Q: The target is an HTH luxR-type domain-containing protein from Pedobacter antarcticus, possibly just one domain of it: MLQHRNQLTSNAGFIYQPIGNLIDPGLTRREMEIMSYISFPDKIIAALLNISIRTVINHSVSIRRKTGCLSKGELIRYAANKQIIN

The starting binder is this nanobody: EVQLQASGGGFVQPGGSLRLSCAASGATSGTPYMGWFRQAPGKEREFVSAISRSGSGKHYYADSVKGRFTISRDNSKNTVYLQMNSLRAEDTATYYCAWVIRLSDGSLYIYWGQGTQVTVSS

Computed backbone of the complex, before any changes:
């Protein structure tokens, strides 16, 4: 029952494996697209995805609810930790 | 594939200036944005500036660099530049260029350069 905190000897037996954008299966396709560009300002994300900035903000609210992140800075950290961003 | 080559970093005293360049090679058509990020030791990579490839060139700046840094581009050379003036110790970081490319399946992807070190120190 060790949670992946300490661990990494052969006795721990588990490692994270990045699998691209499937690390967090609770996000929709559009939400994963937002997360792929989360390092950019919201205006640029909106332009990249050809959607309104309001839509980016609404998706960000949904993403925060699903991930438990409270801010854009936490989302960036989350995305990096899950290897959603390179 | 896109390959990015960034240059122009170095050591400079506070108040000094540097100009960064990032040249892209490969399949660069469909690039909506090019820009710069930076990362100081122990900190997360943060946005610095971006410029659109098309039109008159919309540009964006992080609040911490507005008025001191100027982004520009030369699309004929597939190159983006960052003029950094009035440099401060807190601008010390590895600077990474980024190019957003539209892939043939319509998806977008960010290519990152290798980084160039900027050190501002007396």
């Amino acid at each position: 029952m060790l949670q992946h905190r300490n661990q990494l000897t052969s006795n721990a037996g588990f490692i994270y494996q990045p699998i691209g954008n499937l690390i967090d299966p609770g996000l929709t396709r559009r939400e994963m697209e937002i997360m792929s560009y989360i390092s950019f300002p919201d205006k640029i994300i909106a332009a990249l995805l050809n959607i309104s900035i309001r839509t980016v903000i609404n998706h960000s609210v949904s993403i925060r609810r699903k991930t438990g992140c409270l801010s854009k800075g936490e989302l960036i950290r989350y995305a990096a930790n899950k290897q959603i961003i390179n | 594939e896109v390959q990015l080559q960034a240059s122009g970093g170095g050591f400079v005293q506070p108040g000094g200036s540097l100009r960064l360049s990032c040249a892209a090679s490969g399949a660069t058509s469909g690039t909506p944005y090019m820009g710069w990020f930076r990362q100081a030791p122990g900190k997360e990579r943060e946005f610095v500036s971006a410029i659109s490839r098309s039109g008159s060139g919309k540009h964006y700046y992080a609040d911490s660099v507005k008025g001191r840094f100027t982004i520009s581009r030369d699309n004929s050379k597939n190159t983006v530049y960052l003029q950094m003036n009035s440099l401060r110790a807190e601008d010390t970081a590895t600077y990474y260029c980024a190019w957003v490319i539209r892939l043939s399946d319509g998806s977008l992807y960010i290519y990152w350069g290798q980084g160039t070190q900027v050190t501002v120190s007396s």

How does it sit on the target?

A: The structures and binding effects described here, however plausible, are predicted rather than measured. Numbering is sequential along each chain and follows no antibody scheme.

In CDR1, P32 rests on target L48, and Y33 on target I44, A47 and L48. In CDR3, V100, L108 and I110 together cover target Y37, F40 and L48. From the framework, F37 meets target S39 and F40, F47 meets target P41 and I44, E44 forms a salt bridge with target R77, and W112 hydrogen-bonds to target N86. This design is the current lead, against which candidates are compared.

Q: The first candidate carries L108->I and Y109->L. What happens?

A: L108 lies against target Y37 and L48, with a backbone hydrogen bond to Y37, while Y109 only grazes that tyrosine. The predicted effect is negative. No reliable pose emerges, so the new contacts are unknown. Isoleucine branches closer to the backbone than leucine and may fit less well.

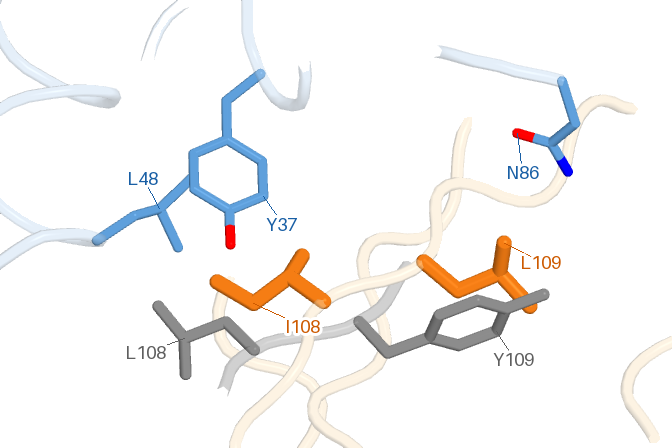
L108->I and Y109->L near target Y37, L48 and N86, with old side chains gray, new ones orange and target residues blue. Dashes in these pictures mark polar contacts in a single prediction; the text counts only contacts that most of the models share.

Q: What about L108->F with Y109->Q?

A: These replace the same two residues beside target Y37, and the predicted effect is negative. The binder's placement is uncertain. A rigid phenyl ring may not fit where leucine does, though the glutamine could also be responsible.

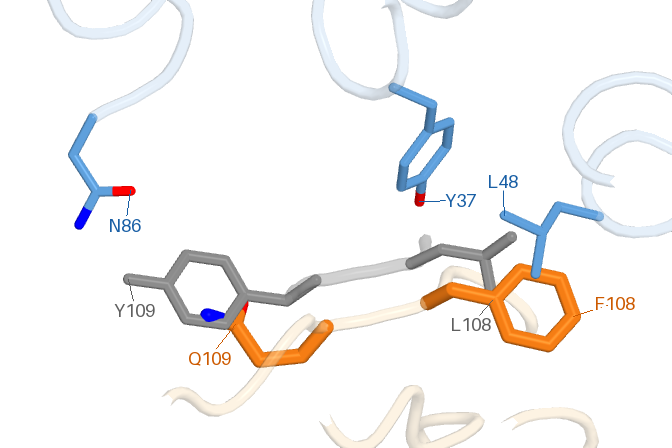
L108->F and Y109->Q beside target Y37, L48 and N86.

Q: And L108->F with Y33->W?

A: Y33 covers target I44, A47 and L48, sharing the last with binder L108. The pair has a negative predicted effect. There is no dependable pose, but two larger side chains might crowd target L48.

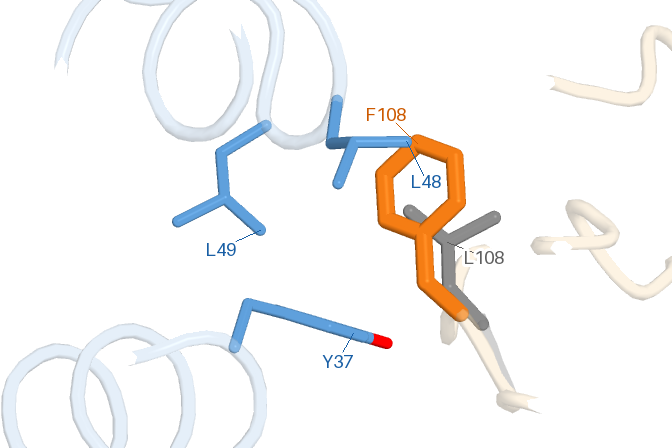
L108->F, laid onto the earlier pose, near target Y37, L48 and L49.

Q: How do Y33->N and Y109->Q fare?

A: Y33 lies on the target helix bearing L48, and Y109 brushes target Y37. Here the predicted effect is strongly negative. The new contacts are unresolved; trading two aromatic rings for amides plausibly costs packing surface.

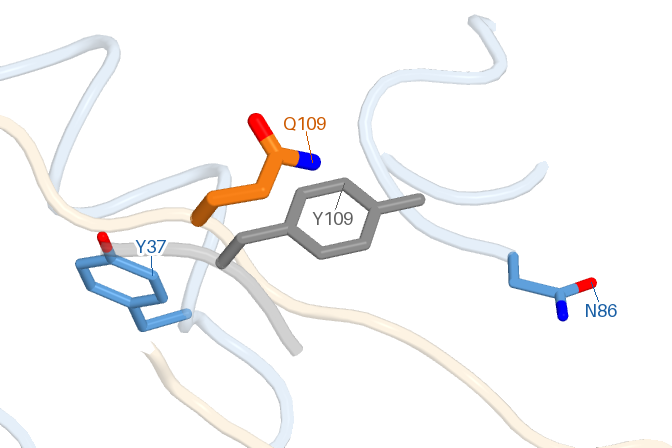
Y109->Q with target Y37 and N86.

Q: What comes of Y109->K and I110->G?

A: Y109 makes little contact, whereas I110 sits against target Y37 and F40. The predicted effect is large and negative, with no trustworthy pose. Glycine has no side chain to cover those rings and may also loosen the loop.

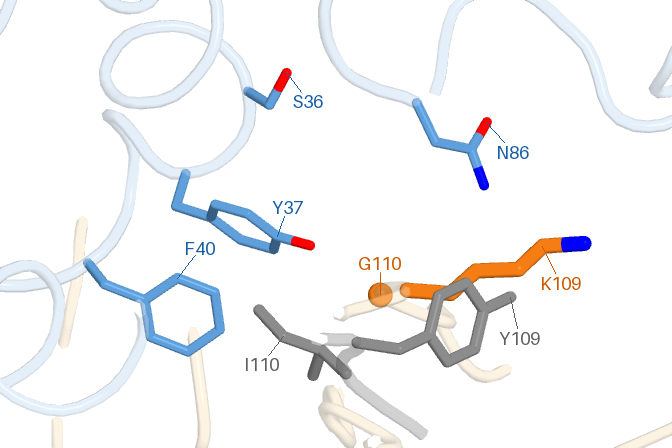
Y109->K and I110->G near target S36, Y37, F40 and N86.

Q: Suppose V100->I accompanies L108->F?

A: V100 touches target F40, and L108 touches target Y37 and L48. This candidate's predicted effect is strongly negative. Its geometry is uncertain, but enlarging both residues could overfill the hydrophobic contact.

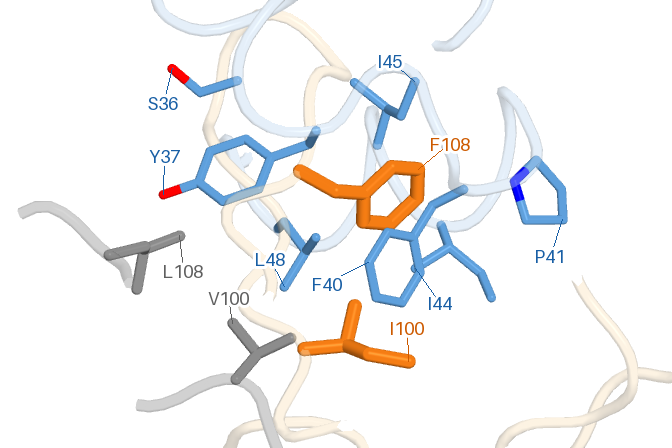
V100->I and L108->F, laid onto the earlier pose, around target Y37, F40, I44 and L48.

Q: What do Y33->S and L108->Y do?

A: Both original residues lean on target L48. Replacing them has a large negative predicted effect. No clear pose results; perhaps a ring added at 108 cannot make up for the one removed at 33.

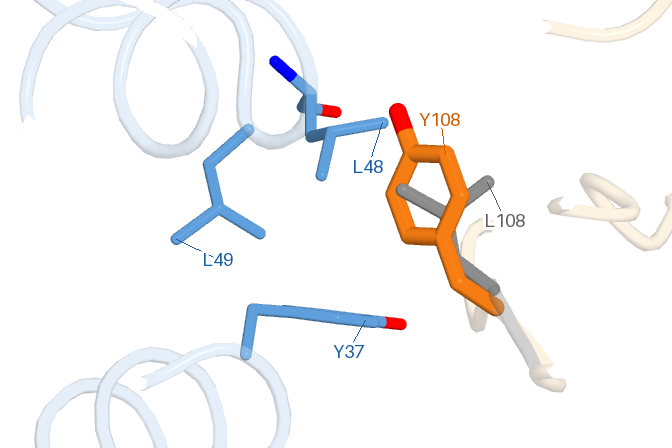
L108->Y, placed on the earlier pose, beside target Y37, L48 and L49.

Q: And L108->R with I110->D?

A: L108 and I110 both contact target Y37, and reach target L48 and F40 respectively. The predicted effect is negative. The new arrangement is unknown, but burying charges against these side chains would probably be costly.

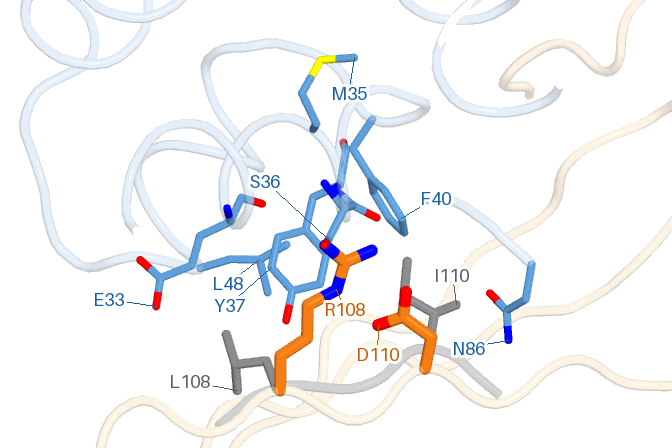
L108->R and I110->D, laid onto the earlier pose, near target E33, Y37, F40 and L48.

Q: How about Y33->S with L108->P?

A: Y33 covers target I44, A47 and L48, and L108 has its backbone hydrogen bond to target Y37. The predicted effect is heavily negative. No pose is reliable, though proline restricts the backbone and lacks an amide hydrogen, which could disrupt that bond.

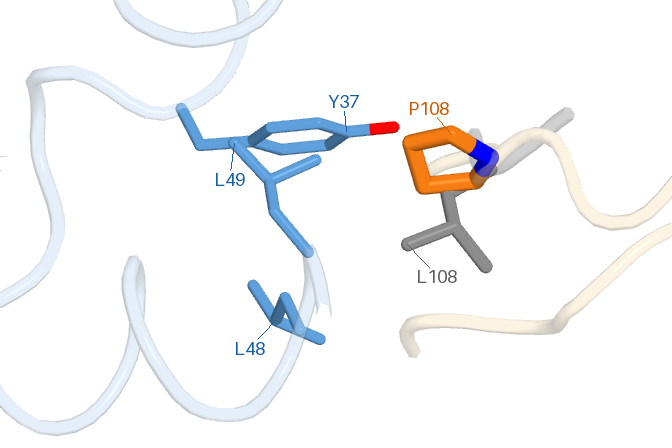
L108->P, placed on the earlier pose, with target Y37, L48 and L49.

Q: What follows from L108->I and I110->Y?

A: The old pair spans target Y37, F40 and L48. The predicted effect comes out negative, and the contacts cannot be assigned. Altered branching beside a bulkier residue may spoil the fit.

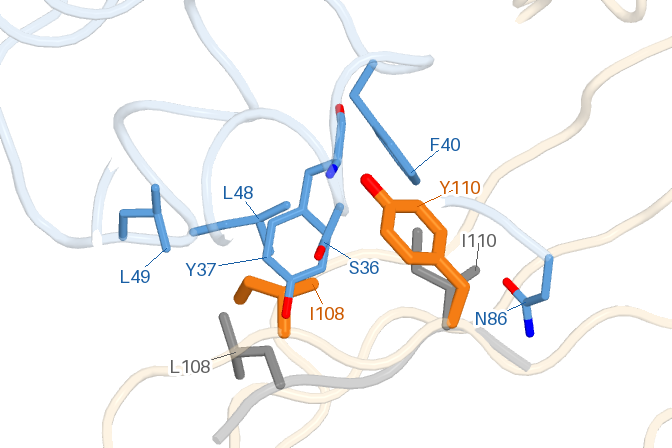
L108->I and I110->Y, laid onto the earlier pose, near target Y37, F40 and L48.

Q: And L108->M with I110->V?

A: The old residues cover that same hydrophobic patch. These mutations also have a negative predicted effect and leave the pose in doubt. Both are nonpolar, which suggests that shape matters as well as hydrophobicity.

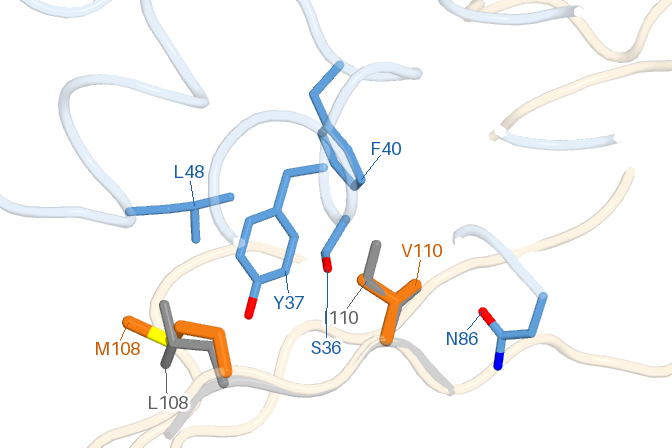
L108->M and I110->V, placed on the earlier pose, beside target Y37, F40 and L48.

Q: What happens with Y33->L and I110->W?

A: Y33 meets target I44, A47 and L48, while I110 meets target Y37 and F40. The predicted effect is strongly negative, so the starting design remains the current lead. Tryptophan may be too bulky, although there is no dependable pose to show it.

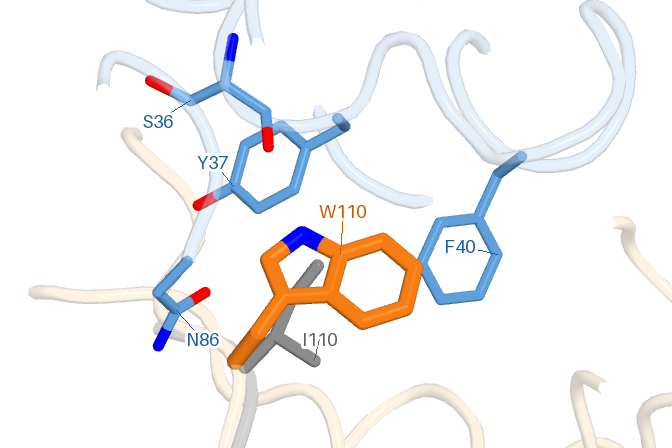
I110->W, laid onto the earlier pose, near target S36, Y37, F40 and N86.

Q: And Y33->L with P32->V?

A: P32 rests on target L48, next to Y33 on the same helix. The predicted effect is strongly positive, and this candidate becomes the current lead. The pose shifts: L33 packs against target F40 and L48, while V32 only skims L48. Binder R45 and R102 gain hydrogen bonds to the target backbone at N86 and L48 respectively. Replacing a rigid proline and a large ring may let the binder settle differently, but neither mutation can take the credit alone.

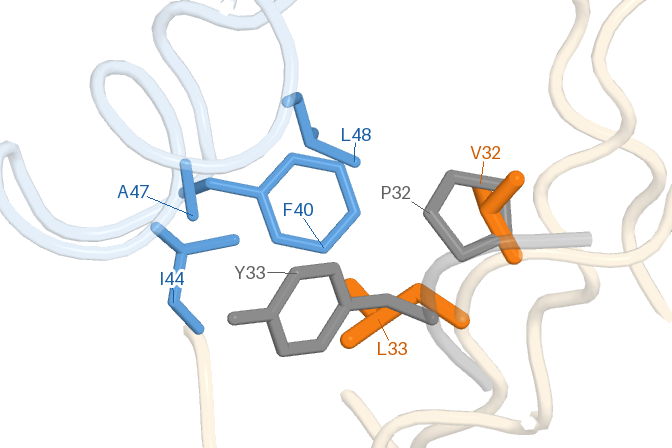
P32->V and Y33->L with target F40, I44, A47 and L48.

Q: From there, what do V32->T and R102->Y do?

A: V32 skims target L48, and R102 hydrogen-bonds to its backbone. The predicted effect is negative, so neither mutation is kept. T32 and Y102 preserve those same contacts, which therefore do not explain the result.

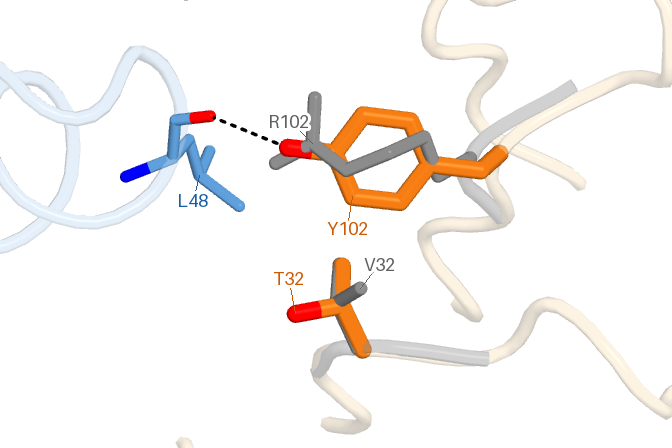
V32->T and R102->Y near target L48, with the old binder laid onto the new pose.

Q: How about L33->D and L103->R?

A: L33 lies against target F40 and L48; L103 has no lasting target contact. With a positive predicted effect, this candidate takes over as the current lead. The pose shifts again, and D33 hydrogen-bonds to target Y37 while touching both Y37 and L48. R103 finds no steady partner.

Binder Y60 leaves target K43 and gains A47 and L48, and binder V100 gains target Y37. Binder E44 loses its salt bridge to target R77, and binder R45 its bond to target N86. The new bond and packing may outweigh these losses, though a contribution from R103 cannot be excluded.

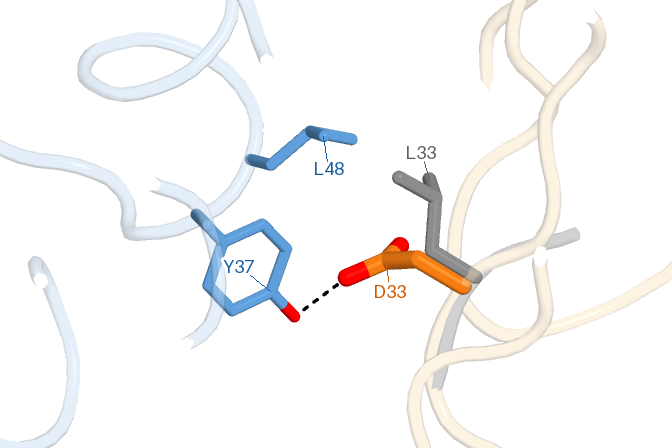
L33->D beside target Y37 and L48, with the old binder laid onto the new pose.

Q: What comes of D33->F and Y109->E?

A: D33 holds the hydrogen bond to target Y37, and Y109 now rests on target Q83. The predicted effect is negative, and the current lead stands. The candidate adopts a different pose, with F33 on target I44, A47 and L48, and E109 making no stable contact. Losing both earlier attachments probably costs more than the ring's packing returns.

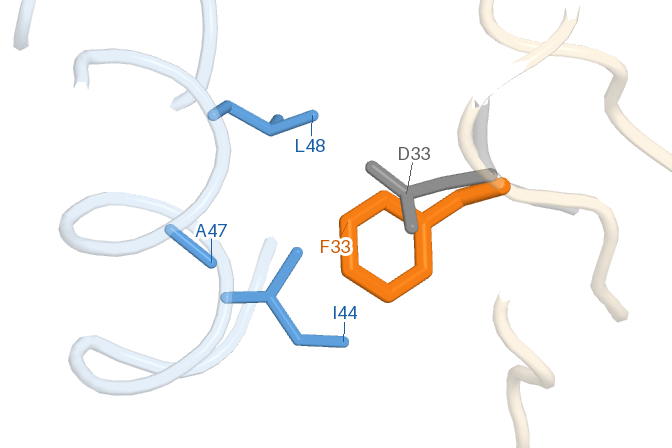
D33->F near target I44, A47 and L48, with the old binder laid onto the new pose.

Q: And Y109->K with I110->F?

A: Y109 rests on target Q83, while I110 by now only brushes target S36, F40 and Q83. The predicted effect is large and positive, and both mutations join the current lead. K109 hydrogen-bonds to the backbone of target Q83 and lies along Q83, I84 and N86. F110 packs against target S39, F40 and I85, and its backbone bonds to those of I84 and N86.

Binder Y111 gains packing on target N86 and binder W112 a backbone hydrogen bond to it, while binder R102 loses a salt bridge to target E33. The phenyl ring probably fills space that isoleucine leaves open, aligning CDR3 with the target's C-terminal tail. Y109->K also appears in the unfavorable pairing with I110->G, so any benefit it brings seems to depend on its neighbor or the pose.

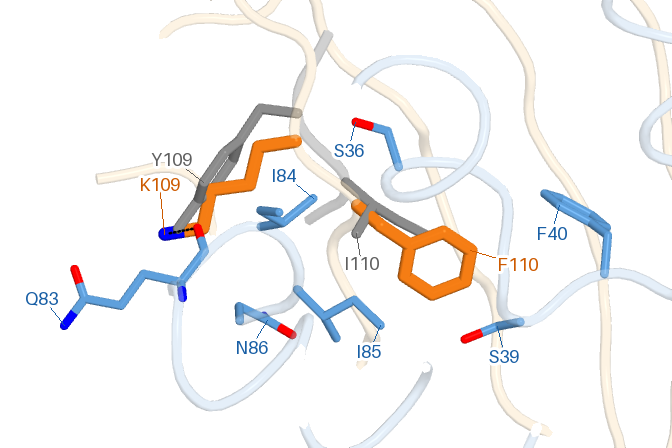
Y109->K and I110->F with target S39, F40, Q83, I84, I85 and N86.

Q: What about A50->V and S52->A in CDR2?

A: A50 lightly touches target F40, I44 and L48, and S52 just reaches L48. Their replacement has a negative predicted effect and is not kept. V50 packs against target F40 and L48, while A52 has no steady contact. Valine may crowd the interface, or the serine hydroxyl may matter; the contacts do not settle it.

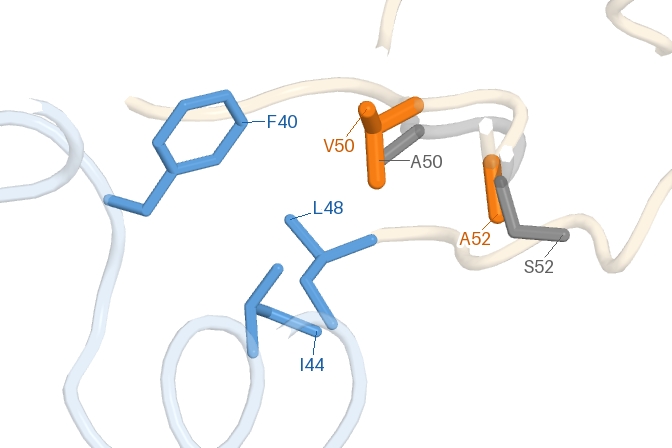
A50->V and S52->A near target F40, I44 and L48.

Q: Which design is best overall?

A: It carries P32->V, Y33->D, L103->R, Y109->K and I110->F. Their combined predicted effect relative to the start is strongly positive, and the interface is modelled with confidence. Its sequence is: EVQLQASGGGFVQPGGSLRLSCAASGATSGTVDMGWFRQAPGKEREFVSAISRSGSGKHYYADSVKGRFTISRDNSKNTVYLQMNSLRAEDTATYYCAWVIRRSDGSLKFYWGQGTQVTVSS

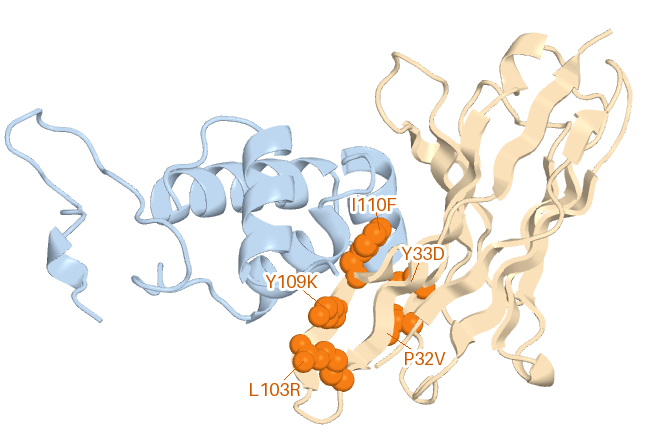
The whole final complex, with the target pale blue, the binder pale orange and side chains that differ from the start as orange spheres.

Q: What does this target want from a binder?

A: The predictions favor hydrophobic cover over target Y37, F40, I44 and L48, supplied by the binder's aromatic F37, F47, Y60 and F110 and its compact V100. They also favor CDR3 running along target Q83 to N86, with lysine at 109, phenylalanine at 110, packing from Y111, and backbone hydrogen bonds involving F110 and W112. At binder position 33, the final pose favors aspartate, a short hydrogen-bond acceptor for target Y37.

Leucine remains the preferred residue at 108, where it ends up against target E33 with a backbone hydrogen bond to target S36. Every candidate replacing it fares worse, though each is made from the starting design and carries a second mutation. With the same caution about paired mutations, the predictions discourage glycine, aspartate or tryptophan at 110 and extra bulk at 50 or 100. These preferences appear to depend on the pose, so a position is worth revisiting whenever the binder shifts.